Researcher: The target is a gamma-glutamylcyclotransferase family protein from Thiomicrorhabdus: MRVKGRITCKSPMNHCFTYGTLMCQEIMQEVCGDSFHSVPGQITGFSRRCIQGEYYPGILASTEDTVEGVLYLDVSSQAWRRLDVFEGEQYQRQWVAVQLENGSTLMAETYVIRTEFIDVLDNKKWSFDDFLKNGKTHFQSQYSGYEAIDTETV

The starting design is a helical minibinder of 82 residues: MSEAARRLMERAIDIYRRLVEGEDEEELREEMREAMFNFEDFSREDFAEFVKFFPELNLKYSLLMLEKLRRRLRGEDPEEGQ

Computed backbone of the complex, before any changes:
């Protein structure tokens, strides 16, 4: 790290863009152990797809597609560690530009399916409304990420 | 695109290529954070220009990752511990 006559980068941008199950604030709070201010937002250049046999989605790069989601602001270091464990090895964090309703843009990190796992994606687009109606209870009872983070909350 | 925005784009592309080549993801994500949020090097207008092209940057990274996978499947890639 170089620290010489240069103002240290002021990065308040510990924001987390969510496009899947974590758009549900109850689930986000369960995972993070805390609550964060959130606003609606969207990203371009990604397609949100179902994962075969699962209730949660992934995104992959795609021209001309837009993904709506929830941007959580100023997510703490502890919450980020819990999110990393919860999301597991199929995803990696990636920087994205999030467009807000007021026309401004904020940089955030989001979880993008790793190229090695791209074959798990279905052709079907994932729907948050369908998840809330038909998948949420199953996801909360079955997703292994919940067990993976439990040891850090006790 | 301004010169400063172009330099940030070139640096970001280099970071993404190093990710494809297997350098540490956490270190490179932090390097990207530092590059984007050091305002002494860039005006807010320069950064706004860069941000408009960020979806294209993400696409370029994805294409590099796909090409790496294709090369591995064809046996053209050097041995890597992936």
């Amino acid at each position: 790290m170089r620290v010489k006559g240069r103002i240290t980068c002021k990065s308040p941008m510990n924001h987390c863009f969510t496009y899947g199950t974590l758009m549900c604030q109850e689930i986000m709070q369960e995972v993070c152990g805390d609550s964060f201010h959130s606003v609606p937002g969207q990203i371009t250049g990604f397609s949100r797809r179902c994962i075969q046999g699962e209730y949660y989605p992934g995104i992959l790069a795609s021209t001309e597609d837009t993904v709506e989601g929830v941007l959580y602001l100023d997510v703490s270091s502890q919450a980020w560690r819990r999110l990393d464990v919860f999301e597991g090895e199929q995803y990696q964090r990636q920087w994205v530009a999030v467009q807000l309703e007021n026309g401004s843009t904020l940089m955030a990190e989001t979880y993008v399916i790793r190229t090695e796992f791209i074959d798990v994606l279905d052709n079907k687009k994932w729907s948050f409304d369908d998840f809330l109606k038909n998948g949420k209870t199953h996801f909360q009872s079955q997703y292994s990420g919940y067990e993976a983070i439990d040891t850090e909350t006790v | 695109m301004s010169e400063a925005a172009r330099r940030l784009m070139e640096r970001a592309i280099d970071i993404y290529r190093r990710l494809v080549e297997g350098e540490d993801e956490e270190e490179l994500r932090e390097e990207m954070r530092e590059a984007m949020f050091n305002f002494e090097d860039f005006s807010r207008e320069d950064f706004a220009e860069f941000v408009k092209f960020f979806p294209e940057l993400n696409l370029k990274y994805s294409l590099l990752m796909l090409e790496k996978l294709r090369r591995r499947l064809r046996g053209e890639d050097p041995e890597e511990g992936q």

How does it sit?

Modeller: Its second and third helices lie across the target's strands. Binder M32, M36, F37 and F54 gather around target W95 and M107, while binder E25 and R29 form salt bridges with target R114 and E109. Every structure and outcome here is computed by prediction, with nothing measured in an assay.

Researcher: The first round is M36W, at a binder methionine resting against target W95 and M107. What happens?

Modeller: It is predicted to bind far worse. No reliable pose emerges, perhaps because a rigid double ring cannot fit where the flexible methionine does.

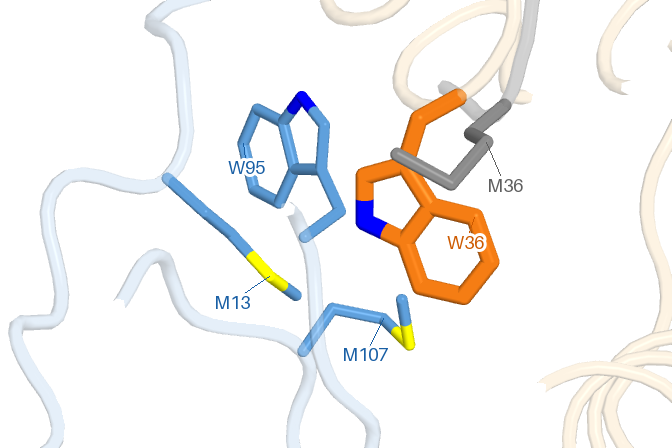
M36W beside target M13, W95 and M107, with the old side chain gray, the new one orange and target residues blue. The close-ups each come from a single predicted structure, whose polar contacts are dashed; only those that persist from model to model count as bonds in the text.

Researcher: What about E34M? That glutamate only grazes target C9.

Modeller: This is expected to be a much weaker binder. The methionine finds no steady partner, the pose shifts, and binder R29 loses its hydrogen bond to the backbone of target W95. Why so peripheral a mutation costs so much is unclear.

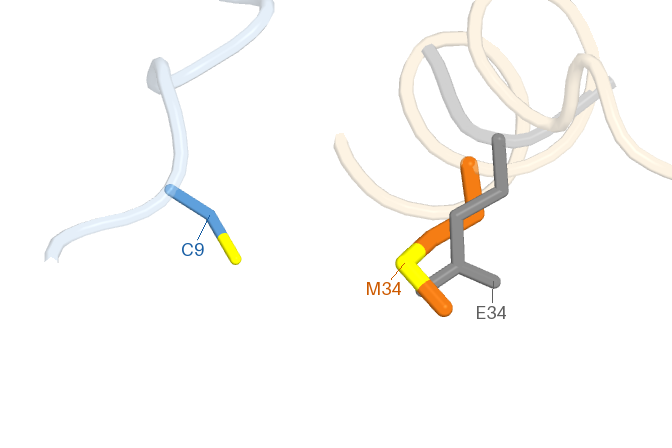
E34M near target C9.

Researcher: Next come R29L, E34Q, F39Y and F54Y. R29 engages target R93, W95 and E109, and F54 meets target W95, V96 and M107. E34 is marginal, and F39 has no steady contact.

Modeller: Predicted binding drops sharply, with no dependable pose. Leucine cannot keep R29's salt bridge, and tyrosine brings a hydroxyl to a greasy patch, but neither can be singled out.

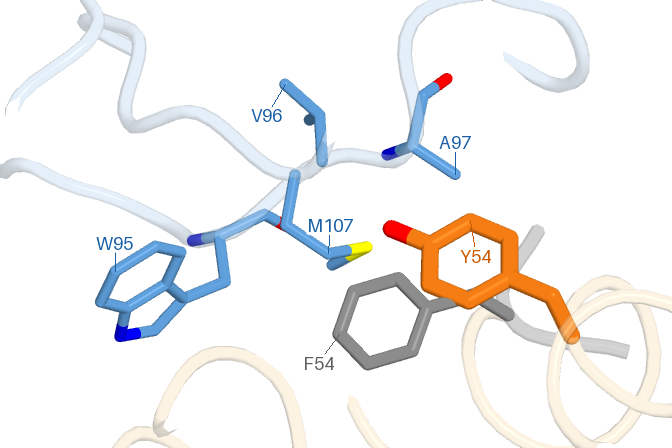
F54Y overlaid on the parent's pose, with target W95, V96, A97 and M107.

Researcher: And M36V, at the methionine touching target W95 and M107?

Modeller: It is predicted to bind better and becomes the parent. Valine contacts target M13 and M107, and the pose shifts so that binder I15, Y16 and L19 reach target W95, although R29 loses its salt bridge and backbone hydrogen bond. Given the tryptophan result, a compact side chain probably lets the helices settle more comfortably.

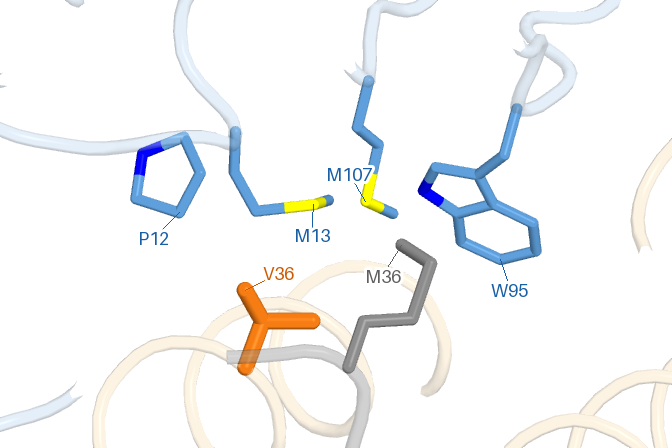
M36V among target P12, M13, W95 and M107.

Researcher: Now L28F, V36E, F42Y and L66D. In that order, the old residues brush target W95, meet target M13 and M107, touch target R2, and lie against target T115.

Modeller: The variant is expected to bind far worse and has no convincing pose. Burying a charge at position 36 is a plausible cause, though the other mutations may contribute.

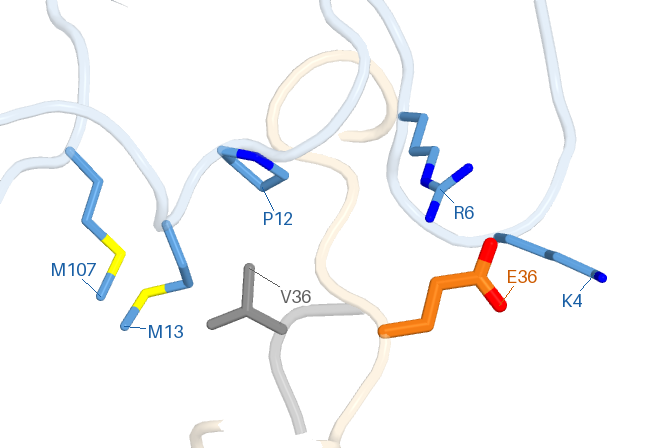
V36E overlaid on the parent's pose, with target K4, R6, P12, M13 and M107.

Researcher: How does L59R fare? The leucine rests on target T63.

Modeller: Much worse, by prediction. Arginine holds no steady contact, and binder L19 leaves target W95, while binder L69 gains target E116. In this parent, the leucine may help seat the third helix.

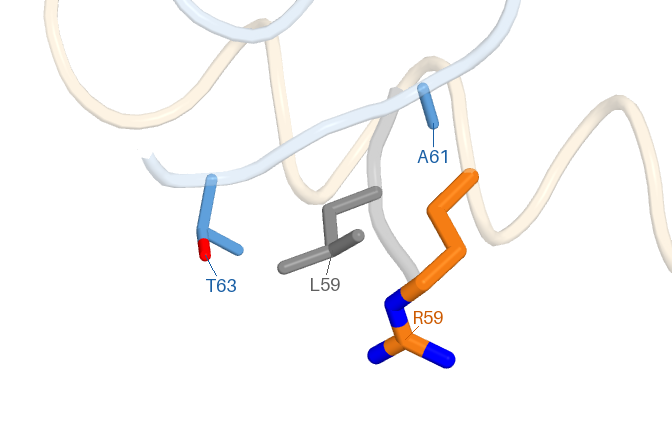
L59R near target A61 and T63.

Researcher: Then N58R. The asparagine touches target F46 and hydrogen-bonds to the backbone of target W95.

Modeller: That is expected to be a far weaker binder, and its placement is uncertain. The long arginine probably cannot replace that short-range hydrogen bond in this setting.

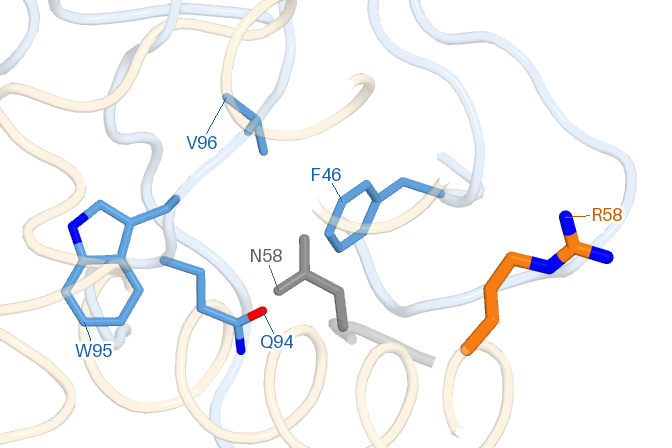
N58R overlaid on the parent's pose, with target F46, Q94, W95 and V96.

Researcher: This round combines R33M, F37Q, F50V and L66W. The old residues touch target M13, R6, M107 (lightly) and T115, respectively.

Modeller: It is predicted to bind worse. Binder M33 reaches target P12 and W95, Q37 meets target P12, and W66 adds target I118. However, the pose shifts and binder I15, Y16 and L19 leave target W95, so the gains may not cover the losses.

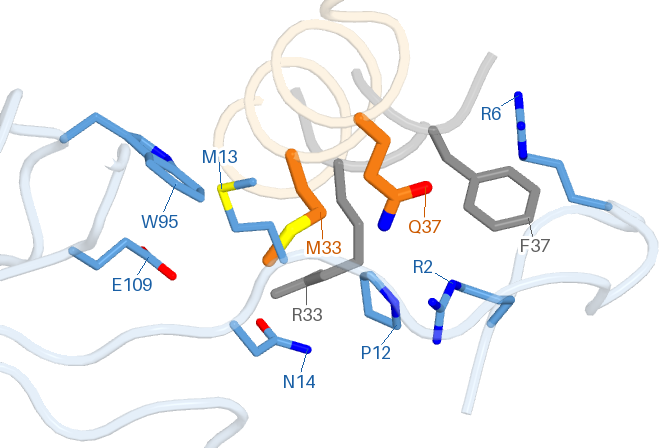
R33M and F37Q with target R2, R6, P12, M13, N14, W95 and E109.

Researcher: What of F42Y with F47Y, where the phenylalanines contact target R2 and M107, respectively?

Modeller: Expected binding falls steeply. Binder Y42 has no lasting contact, Y47 only skims target M107, and the pose moves. The added hydroxyls might disturb packing with the target or within the binder.

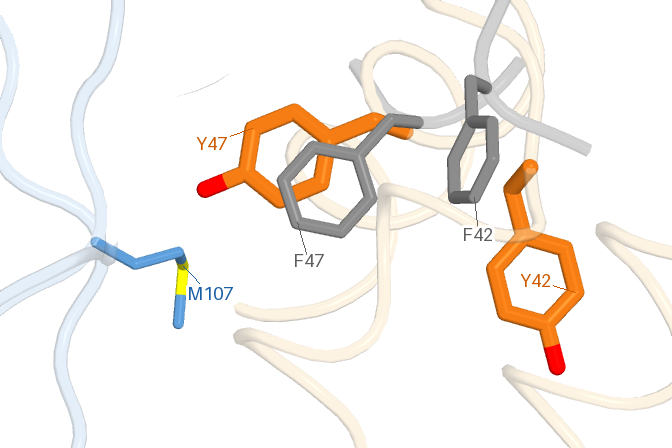
F42Y and F47Y with target M107, the parent overlaid on the new pose.

Researcher: And M32F? This methionine sits against target M13, W95 and M107.

Modeller: It is predicted to bind far worse. Phenylalanine keeps the same partners, and binder R29 and R33 gain salt bridges to target E109. Yet binder L19, V36 and L59 lose their respective contacts with target W95, M107 and T63, suggesting that the ring displaces its neighbours in this parent.

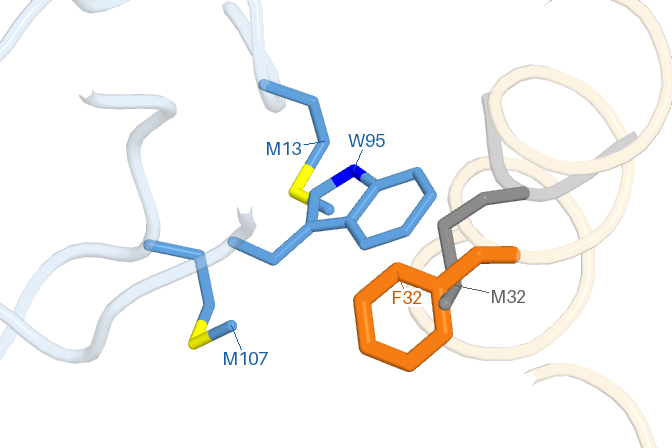
M32F beside target M13, W95 and M107.

Researcher: Next are R29N, R44K, F50S and S62Y. R29 lies against target R93 and W95, and the others just brush target I7, M107 and A61, respectively.

Modeller: A much weaker binder is expected, with no trustworthy pose. Shortening R29 or stripping F50's ring could remove useful packing, but the effects cannot be separated.

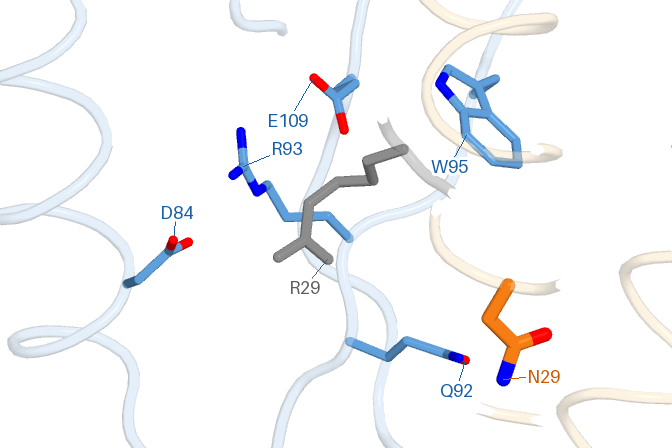
R29N overlaid on the parent's pose, with target D84, Q92, R93, W95 and E109.

Researcher: Now M32F, P55N, N58R and L59R together. M32 meets target M13, W95 and M107, and P55 grazes target T44. N58 touches target F46 and bonds to the W95 backbone, while L59 rests on target T63.

Modeller: The combination is predicted to bind better and is the new parent. In a shifted pose, binder F32 contacts target W95 and M107, R58 meets target F46, and N55 and R59 touch only lightly. Binder I15, Y16 and L19 leave target W95, but R29 regains its backbone hydrogen bond and salt bridge, and R33 bonds to target N14.

Three of these mutations are each strongly unfavorable alone, so context matters. Removing the proline may relax the third helix enough to accommodate them, though P55N is not tested by itself.

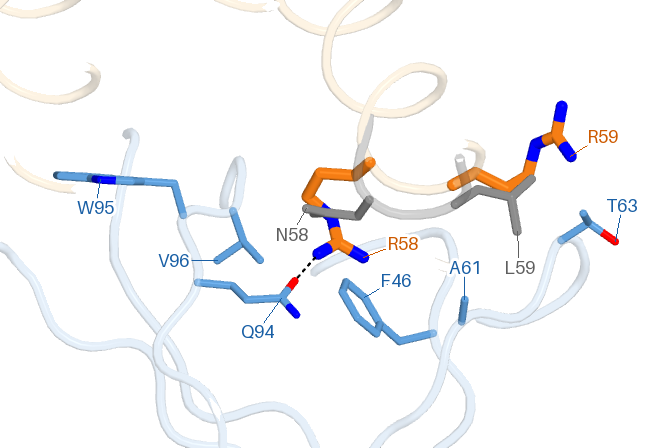
N58R and L59R with target F46, A61, T63, Q94, W95 and V96.

Researcher: What does G81E do, at a loop glycine with no steady target contact?

Modeller: Predicted binding is about the same, and the parent stays. The glutamate finds no partner either, as might be expected near the binder's tail.

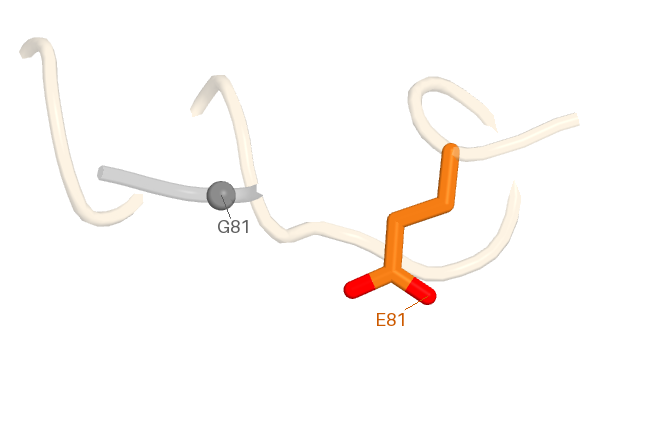
G81E with the parent overlaid on the new pose and no target residue near enough to draw.

Researcher: And R44P? That arginine, in the third helix, also lacks a steady target contact.

Modeller: It is expected to bind far worse, with no clear pose. Proline restricts the backbone and lacks an amide hydrogen, so it may distort the binder itself.

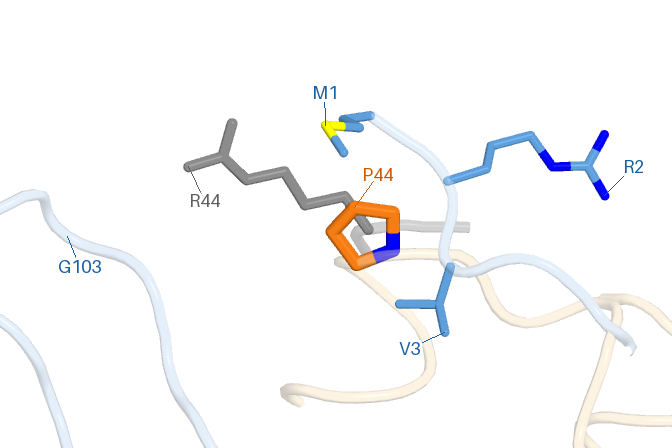
R44P overlaid on the parent's pose, with target M1, R2, V3 and G103.

Researcher: This round pairs F47K with S62Q. F47 lies against target T105 and M107, and S62 brushes target A61.

Modeller: The pair is expected to give a stronger binder and is carried forward. Binder Q62 nestles against target A61 and hydrogen-bonds to its backbone, while K47 only skims target T105. As the pose shifts, binder F39 takes up target T105 and M107, and E40 meets target L106. Glutamine's reach and the space vacated by F47 could both help.

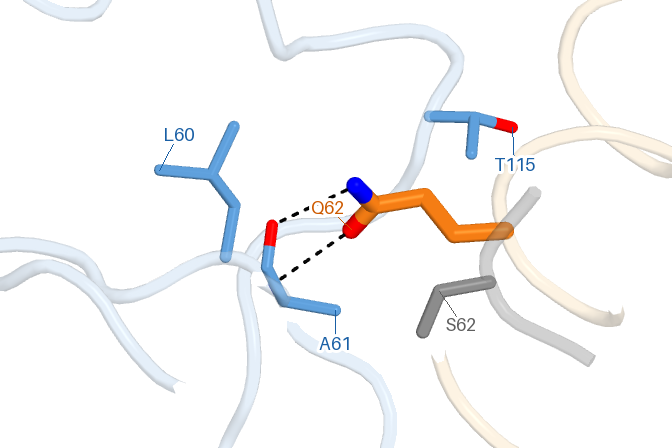
S62Q beside target L60, A61 and T115.

Researcher: How about E34K, where the glutamate now has no steady contact?

Modeller: It is predicted to bind about as well, so the parent is kept. Lysine also stays unengaged, suggesting that charge here matters little in this pose.

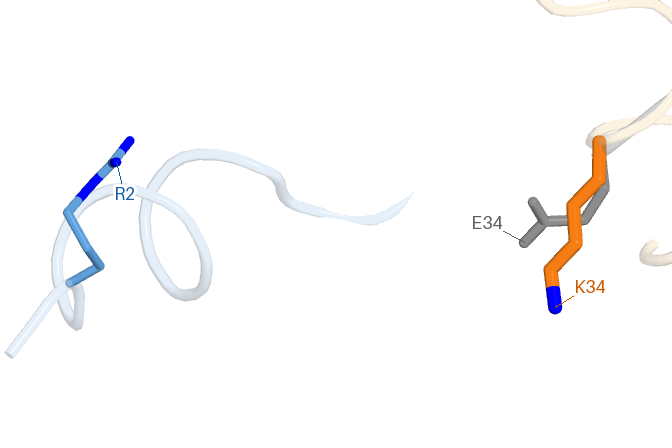
E34K near target R2.

Researcher: Then F37Y, F54L, Q62E and L69T. F37 has no steady partner, F54 contacts target W95 and M107, Q62 bonds to target A61, and L69 touches target E116.

Modeller: Predicted binding is far weaker. The binder docks differently, with L54 keeping only target W95, and E62 and T69 grazing target I7. Glutamate cannot donate glutamine's hydrogen bond and leucine covers less surface than phenylalanine, so several losses may add up.

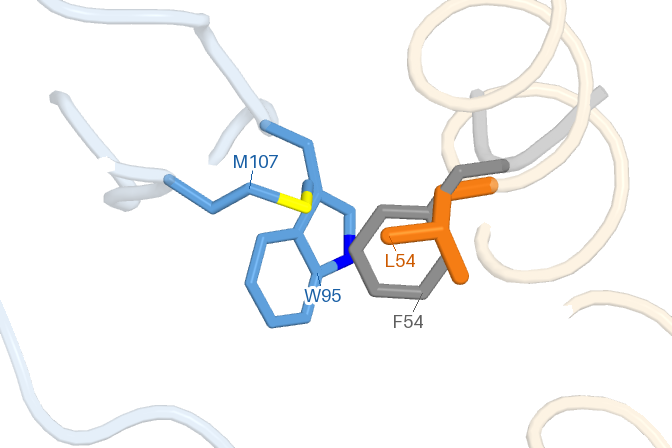
F54L with target W95 and M107, the parent overlaid on the new pose.

Researcher: What about E25Q, R29F, E40F and R58Y? E25 engages target Q92 and R114, and R29 engages target R93, W95 and E109. E40 touches target L106, and R58 meets target F46 and A61.

Modeller: This is expected to be a much weaker binder. Binder Q25 and F29 lose steady contact, and Y61 loses its hydrogen bond to target Q92. F40 adds target V3 and P12, and Y58 moves to target W95, but that packing probably cannot replace the lost polar anchors.

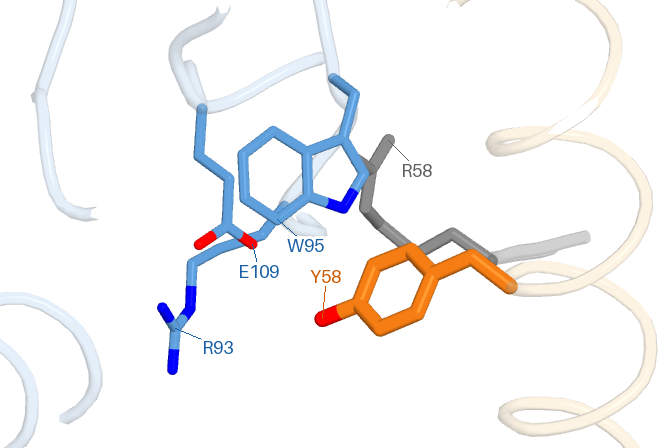
R58Y with target R93, W95 and E109, the parent overlaid on the new pose.

Researcher: And F37L, at the phenylalanine without a steady partner?

Modeller: Predicted binding is essentially unchanged, and the parent stands. Leucine makes no steady contact either, so the ring seems dispensable in this pose.

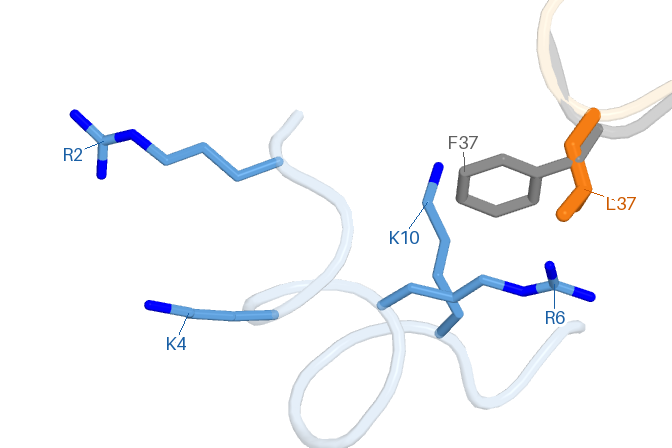
F37L near target R2, K4, R6 and K10.

Researcher: Which design is best overall?

Modeller: The one carrying M32F, M36V, F47K, P55N, N58R, L59R and S62Q. It has a confidently modelled interface and is predicted to bind far better than the start: MSEAARRLMERAIDIYRRLVEGEDEEELREEFREAVFNFEDFSREDKAEFVKFFNELRRKYQLLMLEKLRRRLRGEDPEEGQ

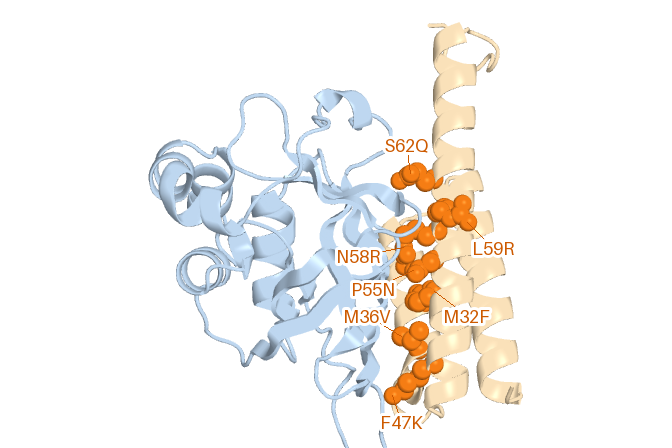
The final complex, with the target pale blue, the binder pale orange and side chains that differ from the start as orange spheres.

Researcher: What does this target want from a binder?

Modeller: The predictions favor hydrophobic cover for target W95 and M107, supplied by binder F32, F39, F50 and F54, with a compact valine at 36. Binder L66 and L69 extend the packing to target T115, I118 and E116.

Around that core, they favor designs with well-placed polar side chains. Binder E25 pairs with target R114, and R29 with target E109 and the W95 backbone. Binder N55, Y61 and Q62 hydrogen-bond to target T44, Q92 and the A61 backbone, respectively. Most of these roles are inferred from contacts and combined mutations.

The predictions argue against tryptophan at binder position 36, probably a charge there too, proline at 44, and trading the salt bridges for greasy bulk. They favor binder F32, R58 and R59 only as a set with N55, so avoid adding any of the three alone.